Scientist: The target is a bacterial IS110 family transposase: MTTNLLKSVILGVDSHPDIHVGAVINQTGKLLGTHIIQTNQSGYLELLDWALSFGILERAGIEGTGTFGAALTRYLIKNGIYVVEVNRPDRSKPRLEGKSDPLDAENAVRRM

The starting antibody Fv, numbered sequentially along each chain, is: VH: EVQLVESGGGLIQPGGSLRLSCVVSGFSLSSYSESWIRQAPGKGLEWVSVIYRLGSTRYADSVKGRFTISRDSSQNTLYLQMNSLRAEDTAVYYCARVHNGYAAWGQGTLVTVSS VL: DIQMTQSPSPLSASVGDRVTITCQASQDISYALNWYQQKPGKAPKLLIHDADDLDAGVPSRFSGSGSGTDFTFTISSLQPEDIATYYCQQAEGFPDTFGGGTKVEIK

A model of the two together, with the target as the first chain:
């Protein structure tokens, strides 16, 4: 028999015109997953739904709440999620090939 | 106590249809995400489909277009409608609640697709 | 799809032995790895989530470690009731995928 209380998780989002990339971390800072959605209402639902599958969503950190992430921000607030704006990280450091979008989402959640 | 109980399995011919049911107790389906996971005889585990808390659904490529996951929250029942069944769909089908991985499972229902 | 490779399979050990099972992901999955125990005729049982967090009620002889692509599941002192098949499963990317399983037997 296994019964656990839902754990608290945090969503970080790196927003782009055509897609958003979400990352979920747990209370100890472990990355639990990443997820890419289209920048539209059905994608916002999917991202929120996916994030909620990990636990209680304590808050979401969104890059560009007034720009590319504005519609997602309004969507999350309408659904009762506490949203924090996350500043863009320093991009002078090298990036790994093929992993820039998930790394950007992870960095967004970690700057919260 | 959280419980999940599958039913609706049986022997069916290829091309046939079955609907699996998973009756839950100890929690509300509307509060969680739920998956169907299957295990062919003597084989490993394969994820089949998920319905998320707010109603989004996803399917494994092997079943997409043939299987439909749904639920009736008023009856605390999850469903898997399986159409156009193939021999390779033969498996024990489990329903499971998503909660830090698949923390609660039913005992499974056997679906055998054979002529 | 993210492929999960388990080894060894099968594994024979004596009561009291330290048992180690490994799981390798085809790409970086960070900590998004779960371990399950399945006894014959039974549903799987979650033992460990998020690579190293024991599920409630799981005996402390079970542990997990690792991140990225290489993960380890350990039974510190094998007991007769630990005869089962053990599966890893990644939850980082769609679709969820499982390792092929490791059957643990008492010799």
């Amino acid at each position: 028999m296994t019964t656990n209380l839902l754990k608290s998780v945090i969503l970080g989002v790196d927003s782009h015109p055509d897609i958003h990339v979400g990352a979920v971390i747990n209370q100890t800072g472990k990355l639990l997953g990443t997820h890419i959605i289209q920048t539209n209402q059905s994608g916002y639902l999917e991202l929120l739904d996916w994030a909620l599958s990990f636990g209680i969503l304590e808050r979401a950190g969104i890059e560009g709440t007034g720009t590319f992430g504005a519609a997602l921000t309004r969507y999350l607030i309408k659904n009762g999620i506490y949203v924090v704006e996350v500043n863009r990280p320093d991009r002078s450091k090298p990036r790994l090939e093929g992993k820039s979008d998930p790394l950007d989402a992870e960095n967004a959640v970690r700057r919260m | 106590e959280v419980q999940l109980v599958e039913s609706g399995g049986g022997l069916i011919q290829p091309g046939g249809s079955l609907r699996l049911s998973c009756v839950v107790s100890g929690f509300s389906l509307s509060s969680y995400s739920e998956s169907w996971i299957r295990q062919a005889p003597g084989k490993g585990l394969e994820w089949v489909s998920v319905i998320y808390r707010l109603g989004s659904t996803r399917y494994a490529d092997s079943v997409k277009g043939r299987f439909t996951i749904s639920r009736d929250s008023s009856q605390n029942t999850l469903y898997l409608q399986m159409n156009s069944l193939r021999a390779e769909d033969t498996a024990v089908y489990y329903c499971a609640r998503v909660h830090n991985g698949y923390a609660a499972w039913g005992q499974g229902t056997l679906v055998t697709v054979s002529s | 799809d993210i492929q999960m490779t388990q080894s060894p399979s099968p594994l024979s050990a004596s009561v009291g032995d330290r048992v180690t099972i490994t799981c390798q992901a085809s790409q970086d999955i960070s900590y998004a790895l779960n371990w399950y125990q399945q006894k014959p005729g039974k549903a799987p049982k979650l033992l460990i989530h998020d690579a190293d967090d024991l599920d409630a009620g799981v005996p402390s002889r079970f542990s997990g470690s690792g991140s990225g692509t290489d993960f380890t599941f350990t039974i510190s002192s094998l007991q007769p009731e630990d005869i089962a098949t053990y599966y890893c499963q990644q939850a980082e990317g769609f679709p969820d995928t499982f390792g092929g399983g490791t059957k643990v037997e008492i010799k």

Colleague: Every structure and binding effect we discuss is computed, not measured.

Scientist: Heavy-chain His99 packs against target Asn4, Leu5 and Leu6 and hydrogen-bonds to their backbone. Does p.His99Val push affinity up or down?

Colleague: Up, by prediction, so it carries forward. Valine only grazes Asn4 and Leu6, while light-chain Glu92 gains a backbone bond with target Thr34. The contacts don't readily explain the gain.

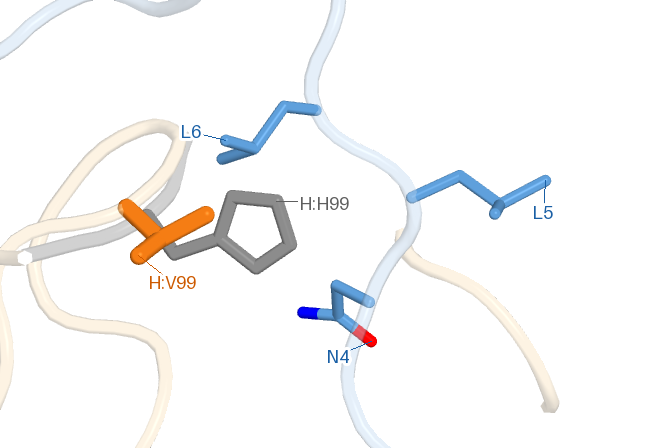
Heavy-chain p.His99Val near target Asn4, Leu5 and Leu6, with the old side chain gray, the new orange and the target blue. Each close-up shows one of several predicted models, with close polar atoms joined by dashes; the text goes by what most predictions agree on, which may be fewer bonds.

Scientist: Heavy-chain Ser33 grazes target Ser53, Tyr52 contacts target Asp49, Trp50 and Ser53, and Arg58 bonds to target His35 and Glu46. Light-chain Asp53 pairs with target Lys30. Does affinity gain from heavy-chain p.Ser33His, p.Tyr52Ile and p.Arg58Tyr with light-chain p.Asp53Tyr?

Colleague: No, predicted affinity falls sharply, and no reliable pose emerges. Removing two salt bridges may contribute.

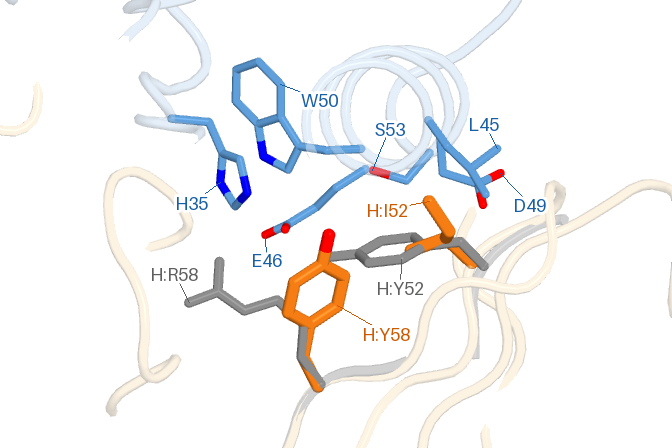
Heavy-chain p.Tyr52Ile and p.Arg58Tyr, overlaid on the earlier pose, near target Glu46, Asp49 and Trp50.

Scientist: Does heavy-chain p.Ser33Phe alone, beside target Ser53, make the binder less effective?

Colleague: Yes, far less in the model, which cannot place it confidently. There may be no room for a ring here.

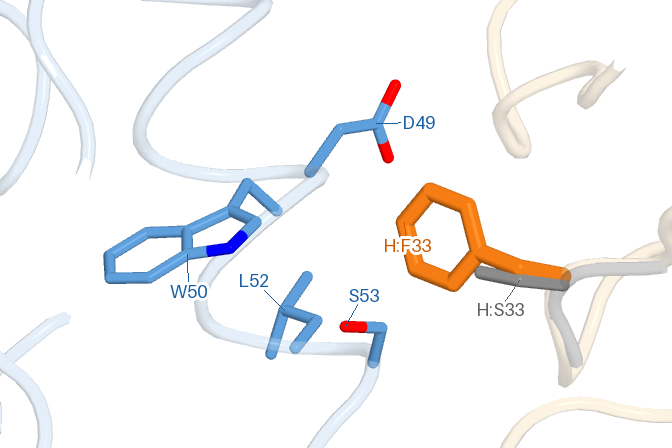
Heavy-chain p.Ser33Phe, overlaid on the earlier pose, near target Trp50 and Ser53.

Scientist: Take heavy-chain p.Tyr52Trp, against target Asp49, Trp50 and Ser53, and p.Asn100Thr, against target Lys7. Add light-chain p.Tyr31Phe, against target Lys30, and p.Asp55Glu, near target Asn4. Up or down?

Colleague: Far down, computationally, with no dependable pose. Tryptophan might crowd the target helix, but its effect isn't isolated.

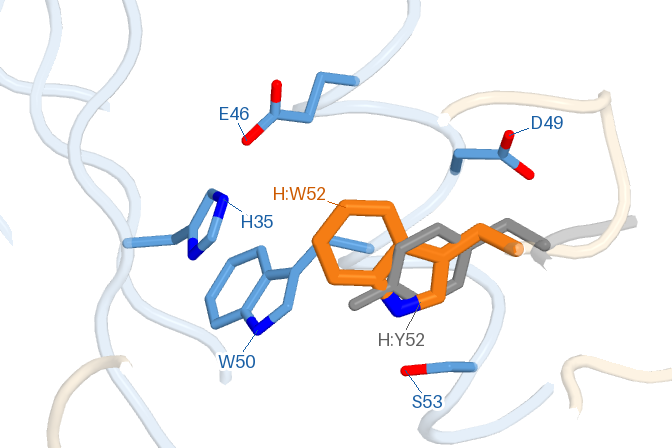
Heavy-chain p.Tyr52Trp near target Asp49, Trp50 and Ser53.

Scientist: Heavy-chain Arg58 hydrogen-bonds to target His35 and salt-bridges target Glu46. Is p.Arg58Lys a gain-of-affinity substitution?

Colleague: Yes, predicted affinity improves, giving the best design so far. Lysine keeps only the salt bridge, and heavy-chain Asn100 gains contacts with target Ser53 and Phe54. The slimmer cation may let the loops settle better.

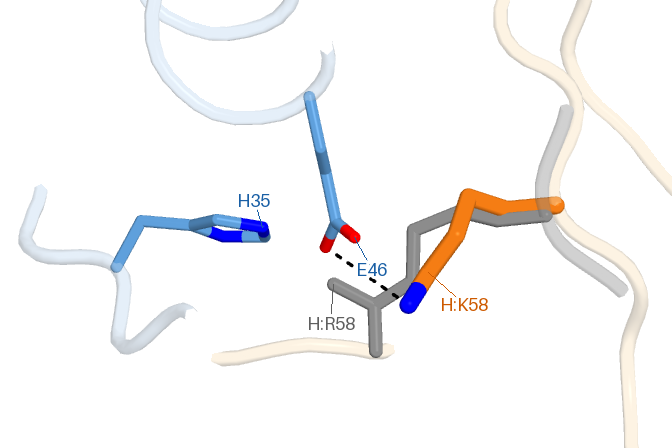
Heavy-chain p.Arg58Lys near target His35 and Glu46.

Scientist: Heavy-chain Tyr32 brushes target Leu5 and Leu6. Light-chain Ser30, Tyr31 and Glu92 touch target Leu31, Lys30 and Gly33–Thr34, respectively. Is binding weakened by heavy-chain p.Tyr32Phe with light-chain p.Ser30Tyr, p.Tyr31Asp and p.Glu92Ala?

Colleague: Yes, as modelled. Light-chain Tyr30 reaches target Gly33 and Asp31 bonds to target Leu31's backbone, but Ala92 loses the hydrogen bonds to target Thr34, a plausible cost.

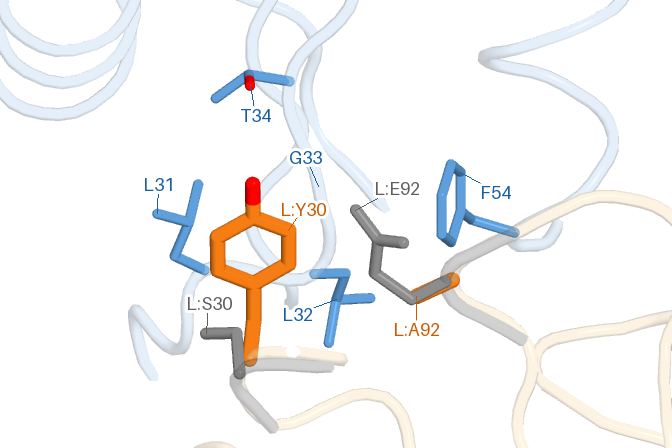
Light-chain p.Glu92Ala and p.Ser30Tyr, with the old binder overlaid on the new pose, near target Leu31 through Thr34.

Scientist: Now heavy-chain p.Tyr52Lys and p.Leu54Ile, both against the target helix around Asp49, with p.Arg97Lys, grazing target Thr3 and Asn4, and p.Asn100Phe, contacting target Ser53 and Phe54. Which way does affinity move?

Colleague: Steeply down, by prediction. No trustworthy pose remains to show which substitution is responsible.

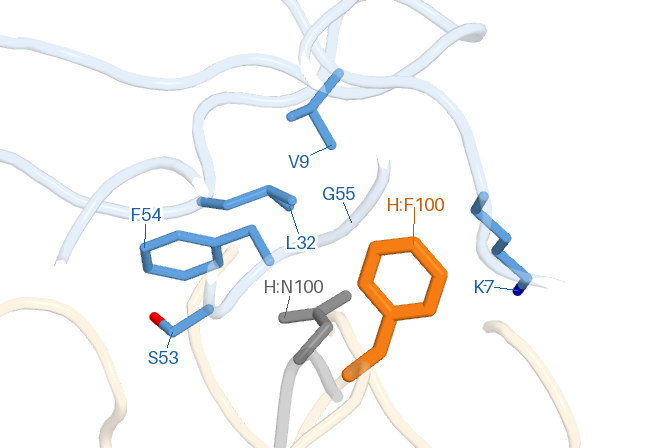
Heavy-chain p.Asn100Phe, overlaid on the earlier pose, near target Lys7, Ser53 and Phe54.

Scientist: Light-chain Glu92 lies against target Gly33 and hydrogen-bonds to Thr34. Does p.Glu92Ala alone raise affinity?

Colleague: No, it reduces predicted affinity. Alanine merely skims target Leu32 through Thr34, suggesting this strand rewards a side chain that can hydrogen-bond.

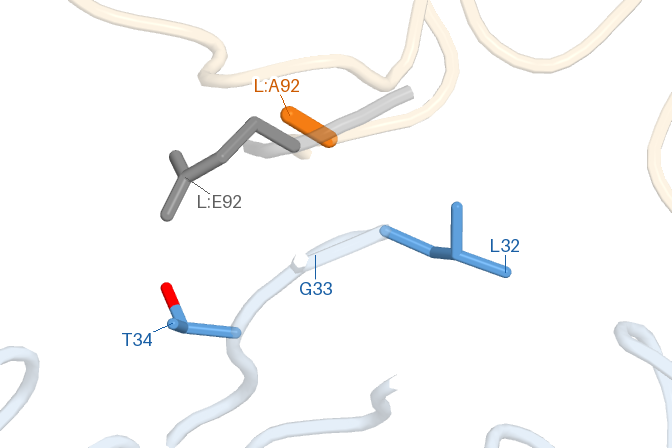
Light-chain p.Glu92Ala near target Leu32, Gly33 and Thr34.

Scientist: Heavy-chain Gly101 has no lasting target contact. Does p.Gly101Asp render the binder less effective?

Colleague: Yes, much less, the model says. Aspartate makes no lasting contact either, and light-chain Phe94 leaves target His35. That hardly explains so large a drop.

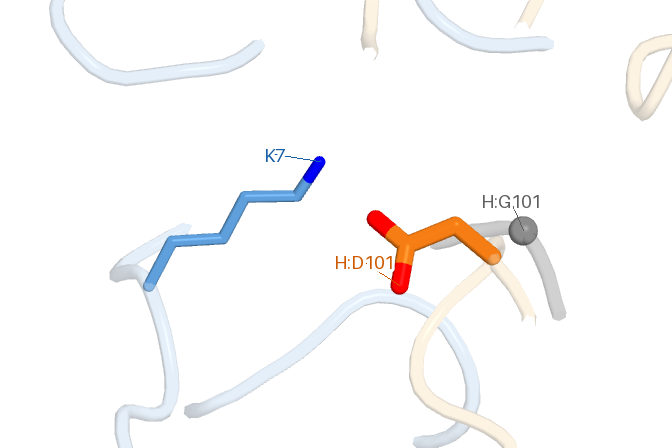
Heavy-chain p.Gly101Asp with target Lys7.

Scientist: Heavy-chain Tyr52 rests on target Asp49, Trp50 and Ser53. I'd welcome your opinion on whether p.Tyr52Phe pushes affinity up or down.

Colleague: Neither, it seems from the prediction, so tyrosine stays. Phenylalanine still covers Asp49 and Ser53, though neighboring backbone bonds to Asp49 go. The hydroxyl looks dispensable.

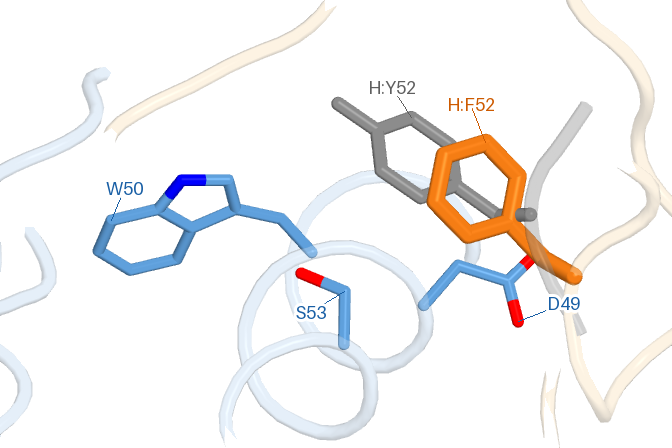
Heavy-chain p.Tyr52Phe near target Asp49, Trp50 and Ser53.

Scientist: Heavy-chain Tyr32 only brushes target Leu5 and Leu6. Is p.Tyr32Phe alone a gain?

Colleague: No, computed affinity is about unchanged, and it isn't kept. Phenylalanine makes no stable contact, but there was probably little to lose.

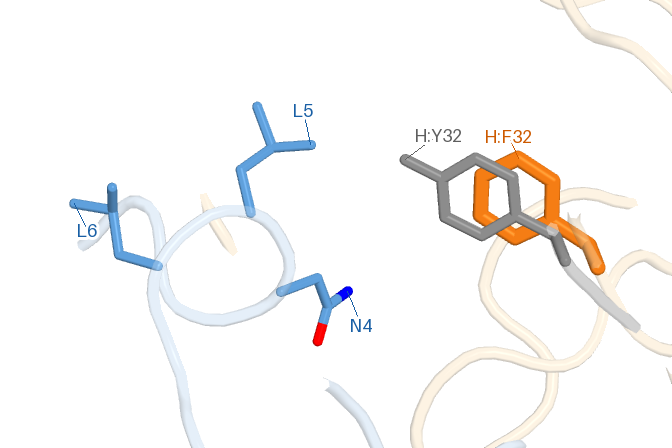
Heavy-chain p.Tyr32Phe near target Asn4, Leu5 and Leu6.

Scientist: Light-chain Asp50 hydrogen-bonds to target Asn26 and Lys30 and touches Leu32. Does p.Asp50Tyr weaken binding?

Colleague: Yes, in the prediction. Tyrosine reaches target Phe54 but loses the Asn26 bond, and heavy-chain Asn100 loses target Ser53 and Phe54. The ring may displace that loop.

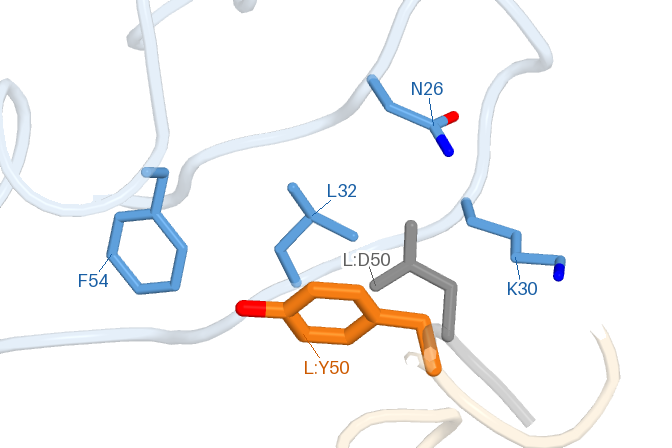
Light-chain p.Asp50Tyr near target Asn26, Lys30, Leu32 and Phe54.

Scientist: Consider heavy-chain p.Tyr32Asn, near target Leu6, with light-chain p.Tyr31Asp and p.Asp53Tyr, both contacting target Lys30, and p.Glu92His, bonded to target Thr34. Up or down?

Colleague: Far down, as computed, without a credible pose. Giving up the Lys30 salt bridge and glutamate's hydrogen bonds could both matter.

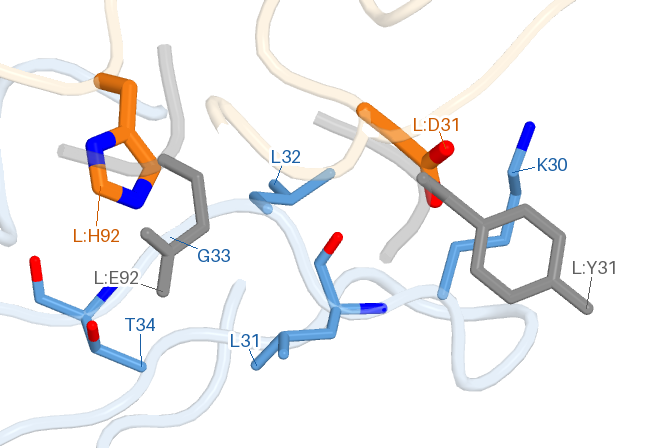
Light-chain p.Glu92His and p.Tyr31Asp near target Lys30 through Thr34.

Scientist: Light-chain Asp52 also salt-bridges target Lys30. Does p.Asp52Met improve affinity?

Colleague: No, predicted affinity drops greatly. Methionine touches the lysine but cannot pair with its charge, the likely cost. Light-chain Asp50 also loses target Asn26.

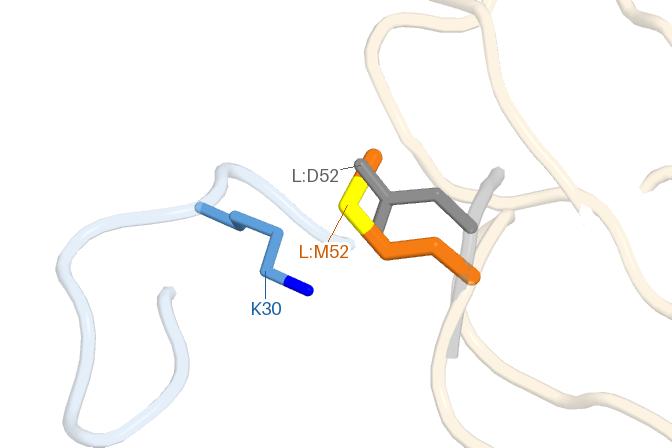
Light-chain p.Asp52Met near target Lys30.

Scientist: Take heavy-chain p.Tyr32Phe, near target Leu6, and light-chain p.Ser30Tyr, against target Leu31. Add heavy-chain p.Gly101Asp and light-chain p.Asp96Arg, where neither old residue holds the target. Is this mutant less effective?

Colleague: No, it is predicted to be more effective, and all four carry forward. Light-chain Tyr30 spans target Leu31 through Thr34, hydrogen-bonding to Thr34, while Arg96 grazes target Ser53. Heavy-chain Phe32 meets target Leu6. The broader strand coverage may help, and since p.Gly101Asp fared badly alone, context evidently matters.

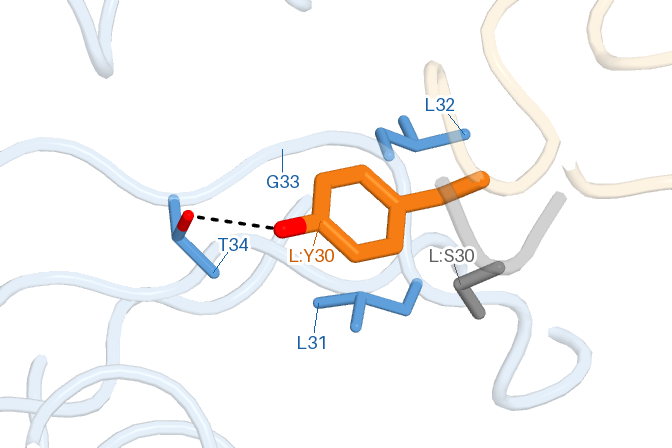
Light-chain p.Ser30Tyr near target Leu31 through Thr34.

Scientist: Heavy-chain Tyr52 and Ser56 now contact target Asp49, and Arg53 touches target Leu52. Light-chain Glu92 contacts target Gly33, Thr34 and Trp50. Where do heavy-chain p.Tyr52Phe, p.Arg53Gln and p.Ser56Leu with light-chain p.Glu92Ser push affinity?

Colleague: Up, by prediction, making this the best design so far. Heavy-chain Leu56 packs against target Leu45 and Glu46, Phe52 adds target Ser53, and Gln53's backbone bonds to target Asp49. Light-chain Ser92 hydrogen-bonds to target Leu32's backbone. Fuller helix coverage may help, though the credit can't be divided.

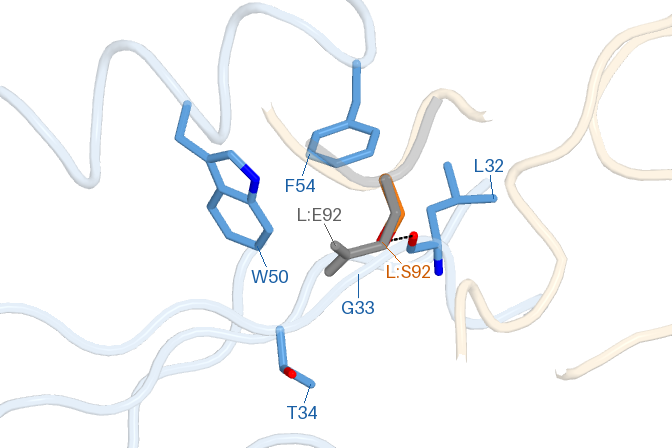
Light-chain p.Glu92Ser near target Leu32, Thr34 and Trp50.

Scientist: Heavy-chain Leu54 packs against target Leu45, Leu48, Asp49 and Leu52, and Leu56 against target Leu45 and Glu46. Light-chain Ile29 grazes target Leu32, and Tyr31 holds target Lys30 and Leu31. Does affinity gain from heavy-chain p.Leu54Phe and p.Leu56Ala with light-chain p.Ile29Lys and p.Tyr31Leu?

Colleague: No, modelled affinity falls. Heavy-chain Phe54 and light-chain Leu31 keep their contacts, but heavy-chain Ala56 gives up its packing and Gln53 lets go. A looser grip on the helix may be responsible.

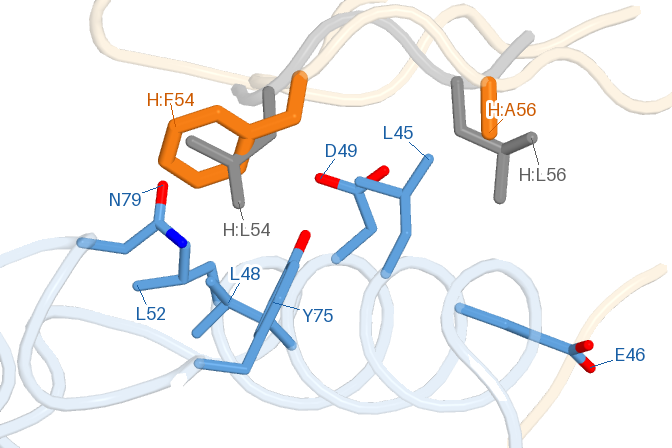
Heavy-chain p.Leu54Phe and p.Leu56Ala near target Leu45, Glu46, Leu48, Asp49 and Leu52.

Scientist: Light-chain Tyr30 lies along target Leu31 through Thr34. Does p.Tyr30Ile make the binder less effective?

Colleague: Yes, by prediction. Isoleucine reaches only Leu31, and neighboring contacts with target Leu31 and Leu32 disappear. Tyrosine's length and hydroxyl probably anchor this stretch.

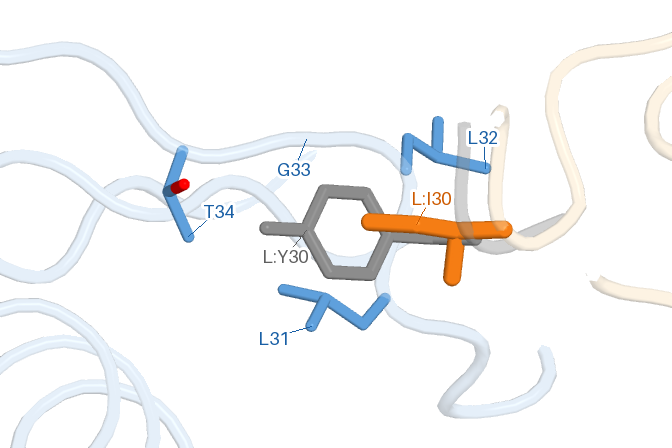
Light-chain p.Tyr30Ile near target Leu31 through Thr34.

Scientist: Which design is best overall?

Colleague: The mutant that introduced heavy-chain Leu56, predicted to bind far better than the start, with a confidently modelled interface: VH: EVQLVESGGGLIQPGGSLRLSCVVSGFSLSSFSESWIRQAPGKGLEWVSVIFQLGLTKYADSVKGRFTISRDSSQNTLYLQMNSLRAEDTAVYYCARVVNDYAAWGQGTLVTVSS VL: DIQMTQSPSPLSASVGDRVTITCQASQDIYYALNWYQQKPGKAPKLLIHDADDLDAGVPSRFSGSGSGTDFTFTISSLQPEDIATYYCQQASGFPRTFGGGTKVEIK

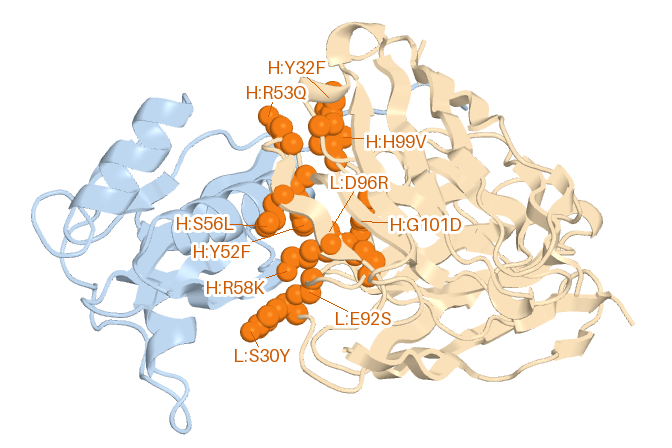
The final complex, with the target pale blue, the binder pale orange and changed side chains as orange spheres.

Scientist: What does this target want from a binder?

Colleague: On the target helix from Leu45 to Ser53, the predictions favor an aromatic at heavy-chain 52, leucines at 54 and 56, backbone bonds to target Asp49, and lysine at heavy-chain 58 facing target Glu46. Heavy-chain Phe32 and Val99 supply nonpolar cover for target Leu6.

On the light chain, they favor aspartates at 50, 52 and 53 for target Lys7 and Lys30, tyrosine at 30 along the target strand, and a hydrogen-bonding side chain at 92.

They disfavor rings at heavy-chain 33 or light-chain 50, losing the charge at light-chain 52, alanine at light-chain 92, and heavy-chain p.Gly101Asp on its own.